Side-chain replacements in a nanobody against a MoaD/ThiS family protein

The target is a MoaD/ThiS family protein from Paenibacillaceae: MRIEASVPGLLTDCTGGRAKFPLEADTLREALDRMFSDYPLLKRHVYNENGEVRKHVLLCYNKDNIDWLDDLDIPLRPGDKLFVMQLVSGG

The starting nanobody, numbered sequentially like the target, is our first baseline: QVQLQESGGGLVQAGGSLRLSCAASGRTFSIGIMGWFRQAPGKEREFVAAIIWSSGITKYVDSVKGRFTISRDNSKNTVYLEMNSLKPEDTAVYYCGAAPRDVEHPRYPDDYAYWGQGTQVTVSS

The predicted pose of the binder on its target:
């Protein structure tokens, strides 16, 4: 299954200059593993040393914050979106 | 602005059950997430479970999945933690926390603006 992933403009240096890029995977877990294997610098911006999503980062699958999902072995469907955002505190 | 009061702790034998309650008062409309954390002696406060106040979506630490259930009663501004199949490793002071609506991650204690005083849970073998 081919889906679109996206990152904010200030992280495009981590993804070869592309704000949007395709991922080929069958499940959400595979999509995440592939994205961070392809872009290890992006992984460092999203996860802390303990493997937790950083406080100022939002990692979303469609409308869902991935940090609230119990099961990542979700089958992907056409039109699904995976994206990284950065949260601005105090704004 | 928000006050939290835990209750329901106690001494129980391994395999037993307890139900903790956390009653919220004050400006409760500002709450986005309610969470339970626990702290054993000499350890840092660790995430146990959380619930999104408006939607009821829940998250658990892996070690309690299938044994603990977080729930809410919005009419009473109360969140519960039903603990079953208790183990000695569950022994800790359990704290209820409340985080504002703009917090997106349930596991970070520093994001919780309000805390209860804690209730002791002791599980004997």
């Amino acid at each position: 299954m081919r889906i679109e992933a996206s990152v904010p403009g200030l992280l495009t240096d981590c993804t070869g200059g592309r704000a949007k890029f395709p991922l080929e995977a069958d499940t959400l877990r595979e999509a995440l593993d592939r994205m961070f294997s392809d872009y290890p610098l992006l992984k460092r911006h999203v996860y802390n040393e303990n493997g937790e999503v950083r406080k100022h980062v939002l990692l979303c699958y469609n409308k869902d914050n991935i940090d609230w999902l119990d099961d990542l072995d979700i089958p992907l469907r056409p039109g699904d979106k995976l994206f990284v955002m950065q949260l601005v505190s105090g704004g | 602005q928000v006050q939290l009061q835990e209750s329901g702790g106690g001494l129980v034998q391994a395999g037993g059950s307890l139900r903790l309650s956390c009653a919220a008062s004050g400006r409760t409309f500002s709450i986005g997430i309610m969470g339970w954390f626990r702290q054993a002696p000499g350890k840092e406060r660790e995430f146990v479970a959380a619930i999104i106040w408006s939607s009821g979506i829940t998250k658990y630490v892996d070690s309690v999945k299938g044994r603990f259930t977080i729930s809410r009663d919005n009419s009473k501004n109360t969140v519960y933690l039903e603990m079953n199949s208790l183990k000695p490793e569950d022994t800790a002071v359990y704290y209820c926390g409340a985080a504002p609506r703009d917090v997106e991650h349930p596991r970070y204690p520093d994001d919780y603006a309000y805390w209860g005083q804690g209730t002791q849970v002791t599980v004997s073998s």

Every structure here is a computed model, and every effect on binding is predicted from those models rather than measured.

The first mutant makes the binder replacements I52K and H105N. I52 rests against target W68, while H105 lies among target V53, K55 and D67, hydrogen bonding to D67 and the backbone of R54 and V57. Should we consider this a downgrade? Yes, a predicted downgrade, so the baseline stays. No reliable binding pose emerges. Asparagine may be too short to reach histidine's partners, though this pair cannot separate the two replacements.

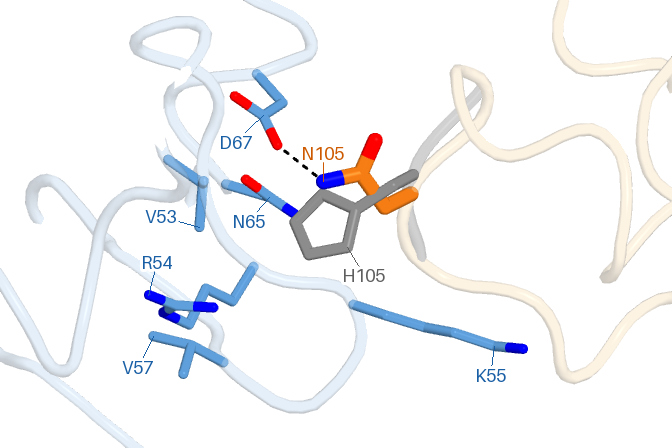
H105N, with the old side chain gray, the new one orange, and target V53, R54, K55, V57, N65 and D67 blue. These views use one predicted model apiece and draw its polar contacts as dashes; a bond that most other predictions lack is treated as absent in the text.

Now take T58R and K59R in CDR2. T58 only grazes target W68 and D70. K59 leans on target W68, forms a salt bridge with D70 and hydrogen bonds to the backbone of D67 and L69. Is this predicted to improve on the baseline? Yes, and both replacements carry forward. R58 stays peripheral. R59 keeps lysine's partners, now touching L69 without the hydrogen bond, and binder K65 gains a bond to the target's D70 backbone. Arginine's broad, charged end plausibly suits an aromatic ring flanked by acids.

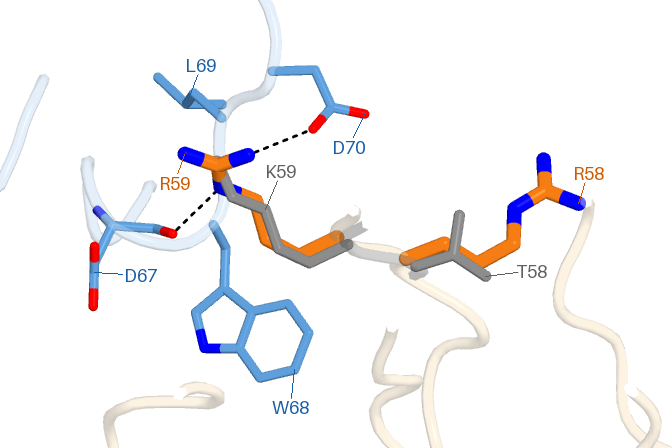
K59R and T58R beside target D67, W68, L69 and D70.

Binder A50 and I52 both sit against target W68. True or false: A50L with I52R would boost affinity? False; predicted affinity drops sharply, and the model cannot place the binder with confidence. Two longer side chains may leave too little room for the tryptophan.

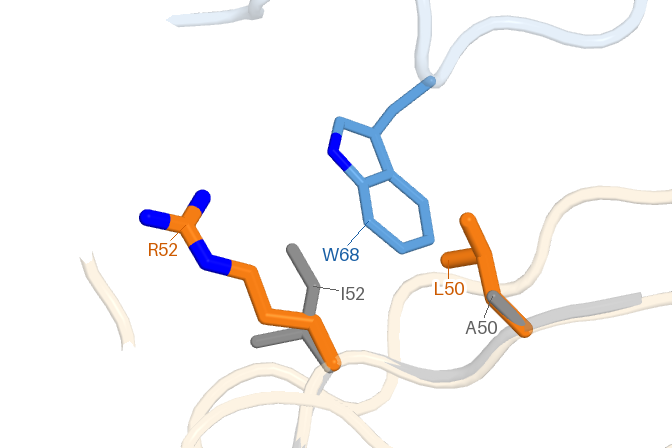
I52R and A50L overlaid on the baseline pose, with target W68.

Consider I51R and E104H. Binder I51 hardly reaches target W68, whereas E104 touches target L87 and uses its backbone to hydrogen bond with N65 and W68. Do we get a better or a worse binder? A far worse one, by prediction, with no dependable pose. Histidine could in principle make the same backbone bonds, so the old contacts offer no clear explanation.

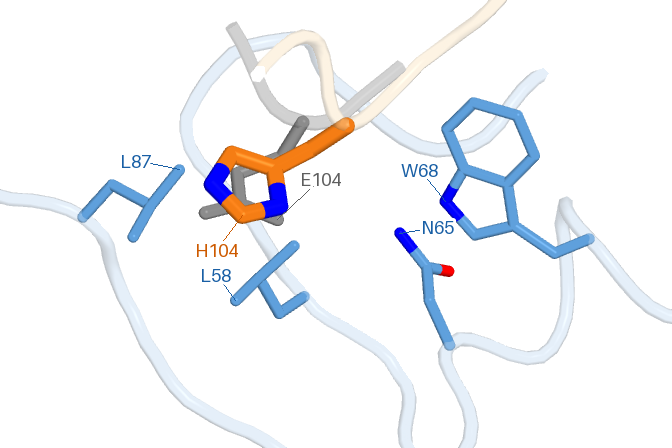
E104H near target L58, N65, W68 and L87.

Next come H105W and R107Y in CDR3. H105 holds its hydrogen bonds to target R54, V57 and D67, and R107 lies against target E52 while pairing with the charge of D67. Would these replacements disrupt binding? Yes, predicted binding is badly disrupted, leaving no trustworthy contacts to inspect. Tryptophan may be too bulky for the histidine's site, and its ring lacks histidine's acceptor nitrogen.

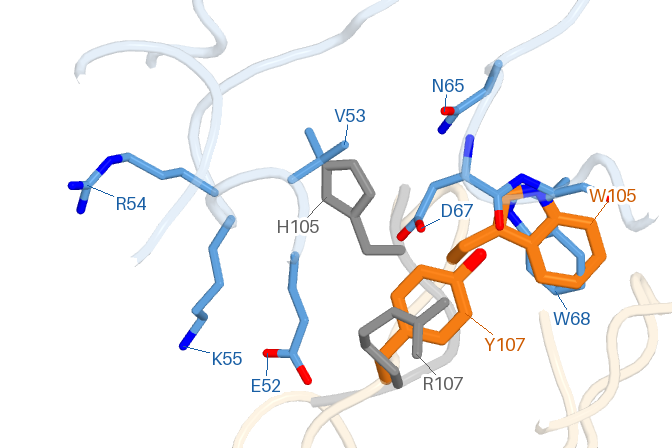
H105W and R107Y overlaid on the baseline pose, with target residues including E52, R54, K55 and D67.

Suppose R107Y comes with P106H instead. Binder P106 nestles against target D67 and W68, next to R107's salt bridge with D67. Is this mutant a downgrade? Yes, a large one in the prediction, and its placement is uncertain. Losing proline could loosen the loop that presents the neighbouring side chains, although either replacement might be responsible.

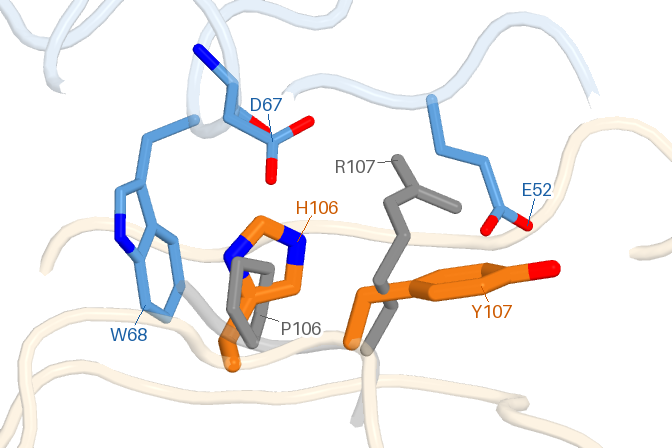
R107Y and P106H overlaid on the baseline pose, with target E52, D67 and W68.

Now pair R107Y with I57R. Binder I57 contacts target W68, and R107 still meets target E52 and D67. Should we expect an improvement on the baseline? Yes, the model favors it, and it becomes the baseline. R57 keeps the W68 contact and adds a salt bridge to target D64. Y107 lies against E52 and D67, hydrogen bonding to D67 and the target's V53 backbone. Binder R59 moves its salt bridge from target D70 to D67 and leaves L69. Either replacement could supply the gain, but tyrosine can evidently fit, which points to H105W and P106H as the likelier trouble in the previous two mutants.

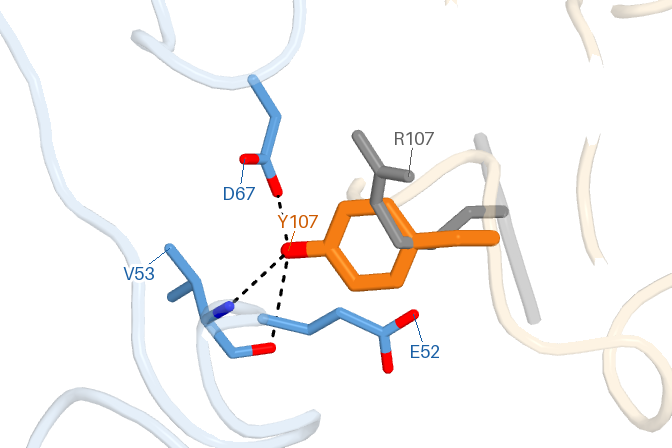
R107Y beside target E52, V53 and D67.

What about Y108A and D111E? Binder Y108 hydrogen bonds to target N48 and the V53 backbone and lies along R54 and K55, while binder D111 forms a salt bridge with that lysine. True or false: affinity goes up? False; computed affinity falls steeply, and no convincing pose remains. Alanine removes both ring and hydroxyl, which seems more costly than lengthening an acid, though the two are not tested apart.

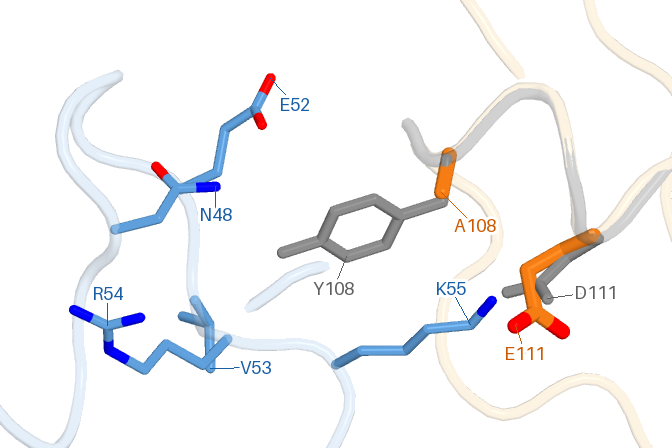
Y108A and D111E overlaid on the baseline pose, with target N48, E52, V53, R54 and K55.

Turn to CDR1, with F29D and I33V. F29 has no consistent contact with the target, and I33 touches target W68. Does this make a better or a worse binder? A better one, as modelled, and both replacements are kept. D29 also makes no steady contact, and V33 still meets W68. A backbone hydrogen bond to W68 passes from binder E104 to V103. That suggests a small resettling around the tryptophan, but it does not really explain the gain.

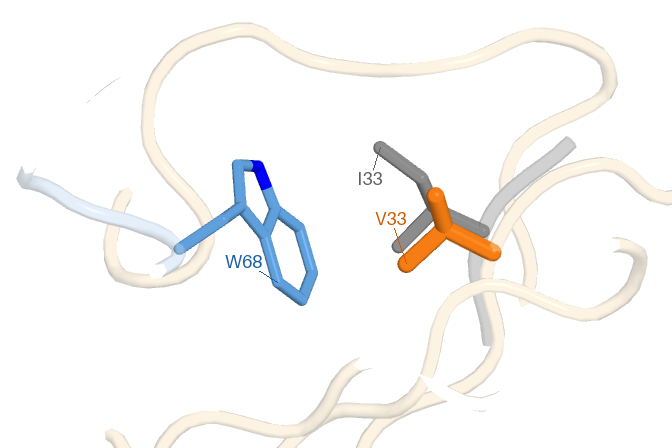
I33V beside target W68.

Y107S and Y108V replace two adjacent binder tyrosines. Both rings carry hydroxyls, and both residues hydrogen bond to the target's V53 backbone, with Y107 also bonding to target D67 and Y108 to target N48. Would binding be disrupted? Yes, severely, according to the prediction, and the complex has no well-defined arrangement. Serine and valine are probably too short to span the same distances.

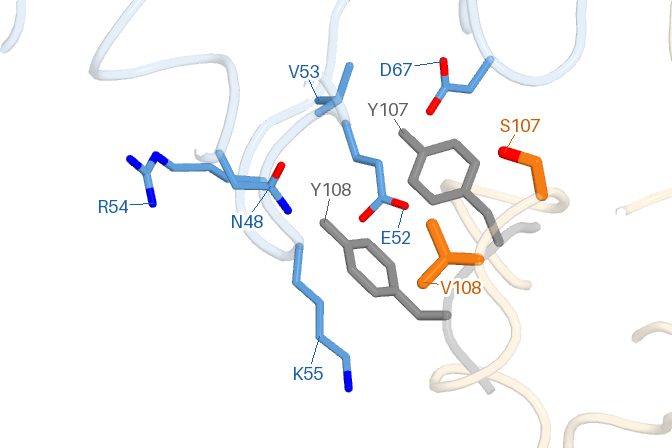
Y108V and Y107S with target N48, E52, V53, R54, K55 and D67.

Now combine I51R and I52K. Binder I51 just brushes target W68, and I52 rests on it. Is this mutant stronger or weaker than the baseline? Stronger, by prediction, and it takes over as the baseline. R51 remains marginal and K52 still lies against W68, so the contacts do not show why. Lysine's carbon chain may cover the ring while the added positive charge suits the target's nearby acids. Both replacements appeared earlier in losing mutants, so suspicion shifts to their partners, H105N and E104H, although the surrounding sequence has changed too.

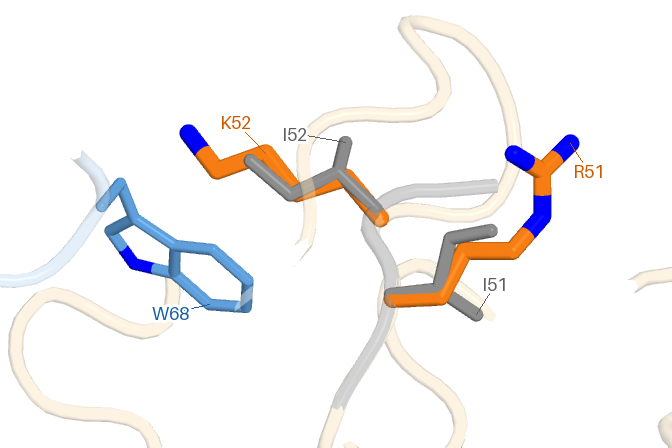
I52K and I51R beside target W68.

Take R58E with Y107R, which restores the original arginine. Binder R58 skims target W68 and D70, and Y107 hydrogen bonds to target V53 and D67. Should we call this a downgrade? Yes, a large predicted one. E58 remains at the edge. R107 recovers its salt bridge to D67 but lacks the V53 bond, binder R59 switches from D67 back to D70, and binder Y60 loses contact with D70. The missing tyrosine may matter, and so may a new negative charge near an acidic target loop.

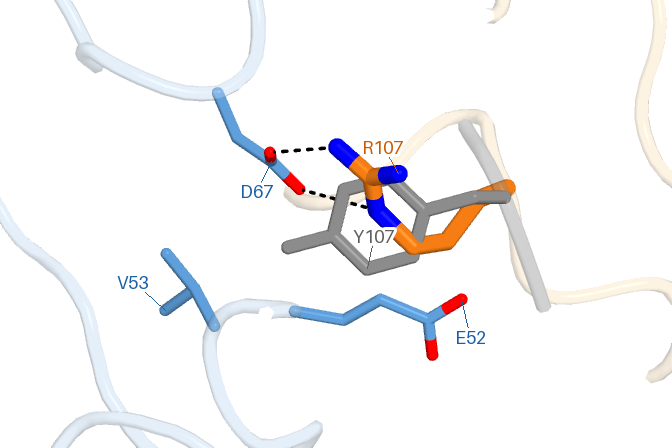
Y107R beside target E52, V53 and D67.

Next are A50L and Y107N. Binder A50 touches target W68, and Y107 spans target E52, V53 and D67. Is an improvement predicted? No, a long step backward, without a credible pose. Both mutants containing A50L fare very poorly, consistent with crowding at W68, but neither isolates it, and asparagine also gives up tyrosine's reach.

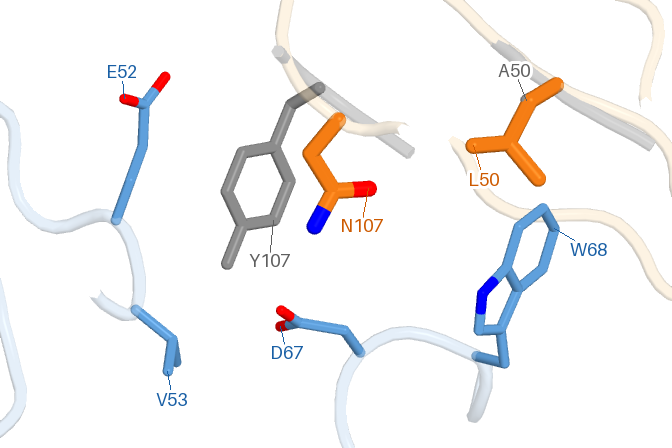
Y107N and A50L overlaid on the baseline pose, with target E52, V53, D67 and W68.

Consider R57G and Y107H. Binder R57 pairs with target D64, while Y107 bonds to target V53 and D67. True or false: these replacements raise affinity? False; expected affinity goes down. G57 loses the salt bridge and scarcely reaches target W68. H107 keeps the V53 bond and the contact with target E52 but lets go of D67. Binder P106 now touches D67 and binder D111 pairs with target K55, apparently without making up for the losses.

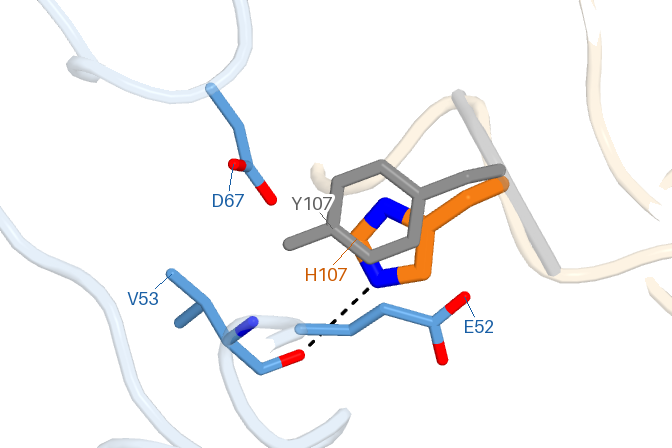
Y107H beside target E52, V53 and D67.

What of E104Y and Y107L? Binder E104 now lies against target L58 and bonds to N65 through both backbone and side chain, and Y107 has its usual contacts with target E52, V53 and D67. A better binder or a worse one? Worse, the model predicts. Y104 touches target L58 and L87 but keeps only the backbone bond to N65. L107 hardly meets E52 or D67, though binder P106 gains contact with D67. The added hydrophobic contact seems a poor trade for the lost hydrogen bonds.

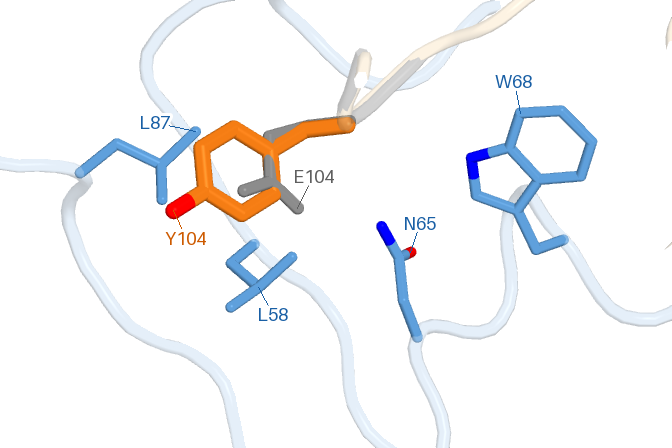
E104Y near target L58, N65, W68 and L87.

Now try P106V and Y108E. Binder P106 sits against target W68, and Y108 lies along target K55 while bonding to N48 and V53. Would this disrupt binding? Yes, modelled binding suffers greatly, and no pose can be trusted. Glutamate might look like a partner for K55, but any attraction is probably outweighed by losing the tyrosine's contacts, the proline's rigidity, or both.

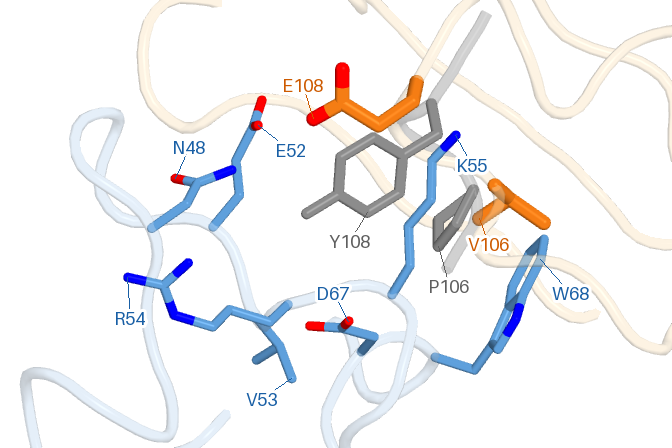
Y108E and P106V overlaid on the baseline pose, with target residues including N48, V53, K55 and W68.

The best design overall therefore carries F29D, I33V, I51R, I52K, I57R, T58R, K59R and R107Y. It is predicted to bind far better than the starting nanobody, with moderate confidence in its modelled interface.

Its sequence is: QVQLQESGGGLVQAGGSLRLSCAASGRTDSIGVMGWFRQAPGKEREFVAARKWSSGRRRYVDSVKGRFTISRDNSKNTVYLEMNSLKPEDTAVYYCGAAPRDVEHPYYPDDYAYWGQGTQVTVSS

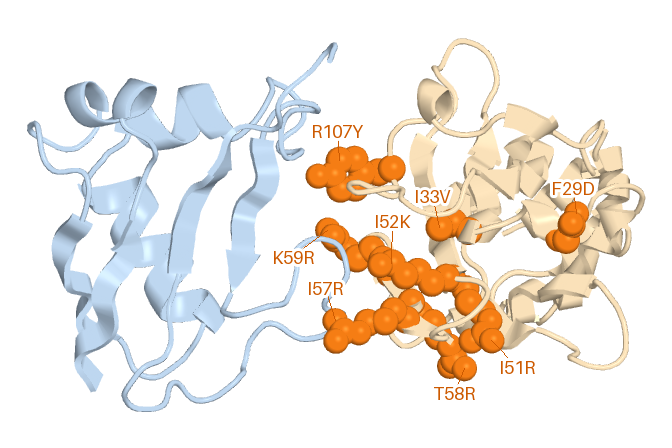
The whole final complex, with the target pale blue, the binder pale orange and side chains that differ from the start as orange spheres.

So what does this target want from a binder? The predictions favor a close fit around target W68, supplied by binder V33, A50 and P106 and the long side chains of K52 and R59. They also favor positive charge in CDR2, where R57 pairs with target D64 and R59 with target D67. In CDR3, they favor rings that can hydrogen bond: H105 for target D67 and the backbone of R54 and V57, Y107 for target D67 and V53, and Y108 for target N48 and V53. Acidic residues flank these, with binder E104 bonding to target N65 and binder D110 pairing with target K55.

The predictions argue against extra bulk at binder position 50, replacing H105 or P106, shrinking either tyrosine, putting a ring at 104, or taking positive charge away from 57 and 58. Since every mutant changes two residues, each of these preferences is an inference from combinations, and a replacement that loses with one partner can still belong in a better design with another.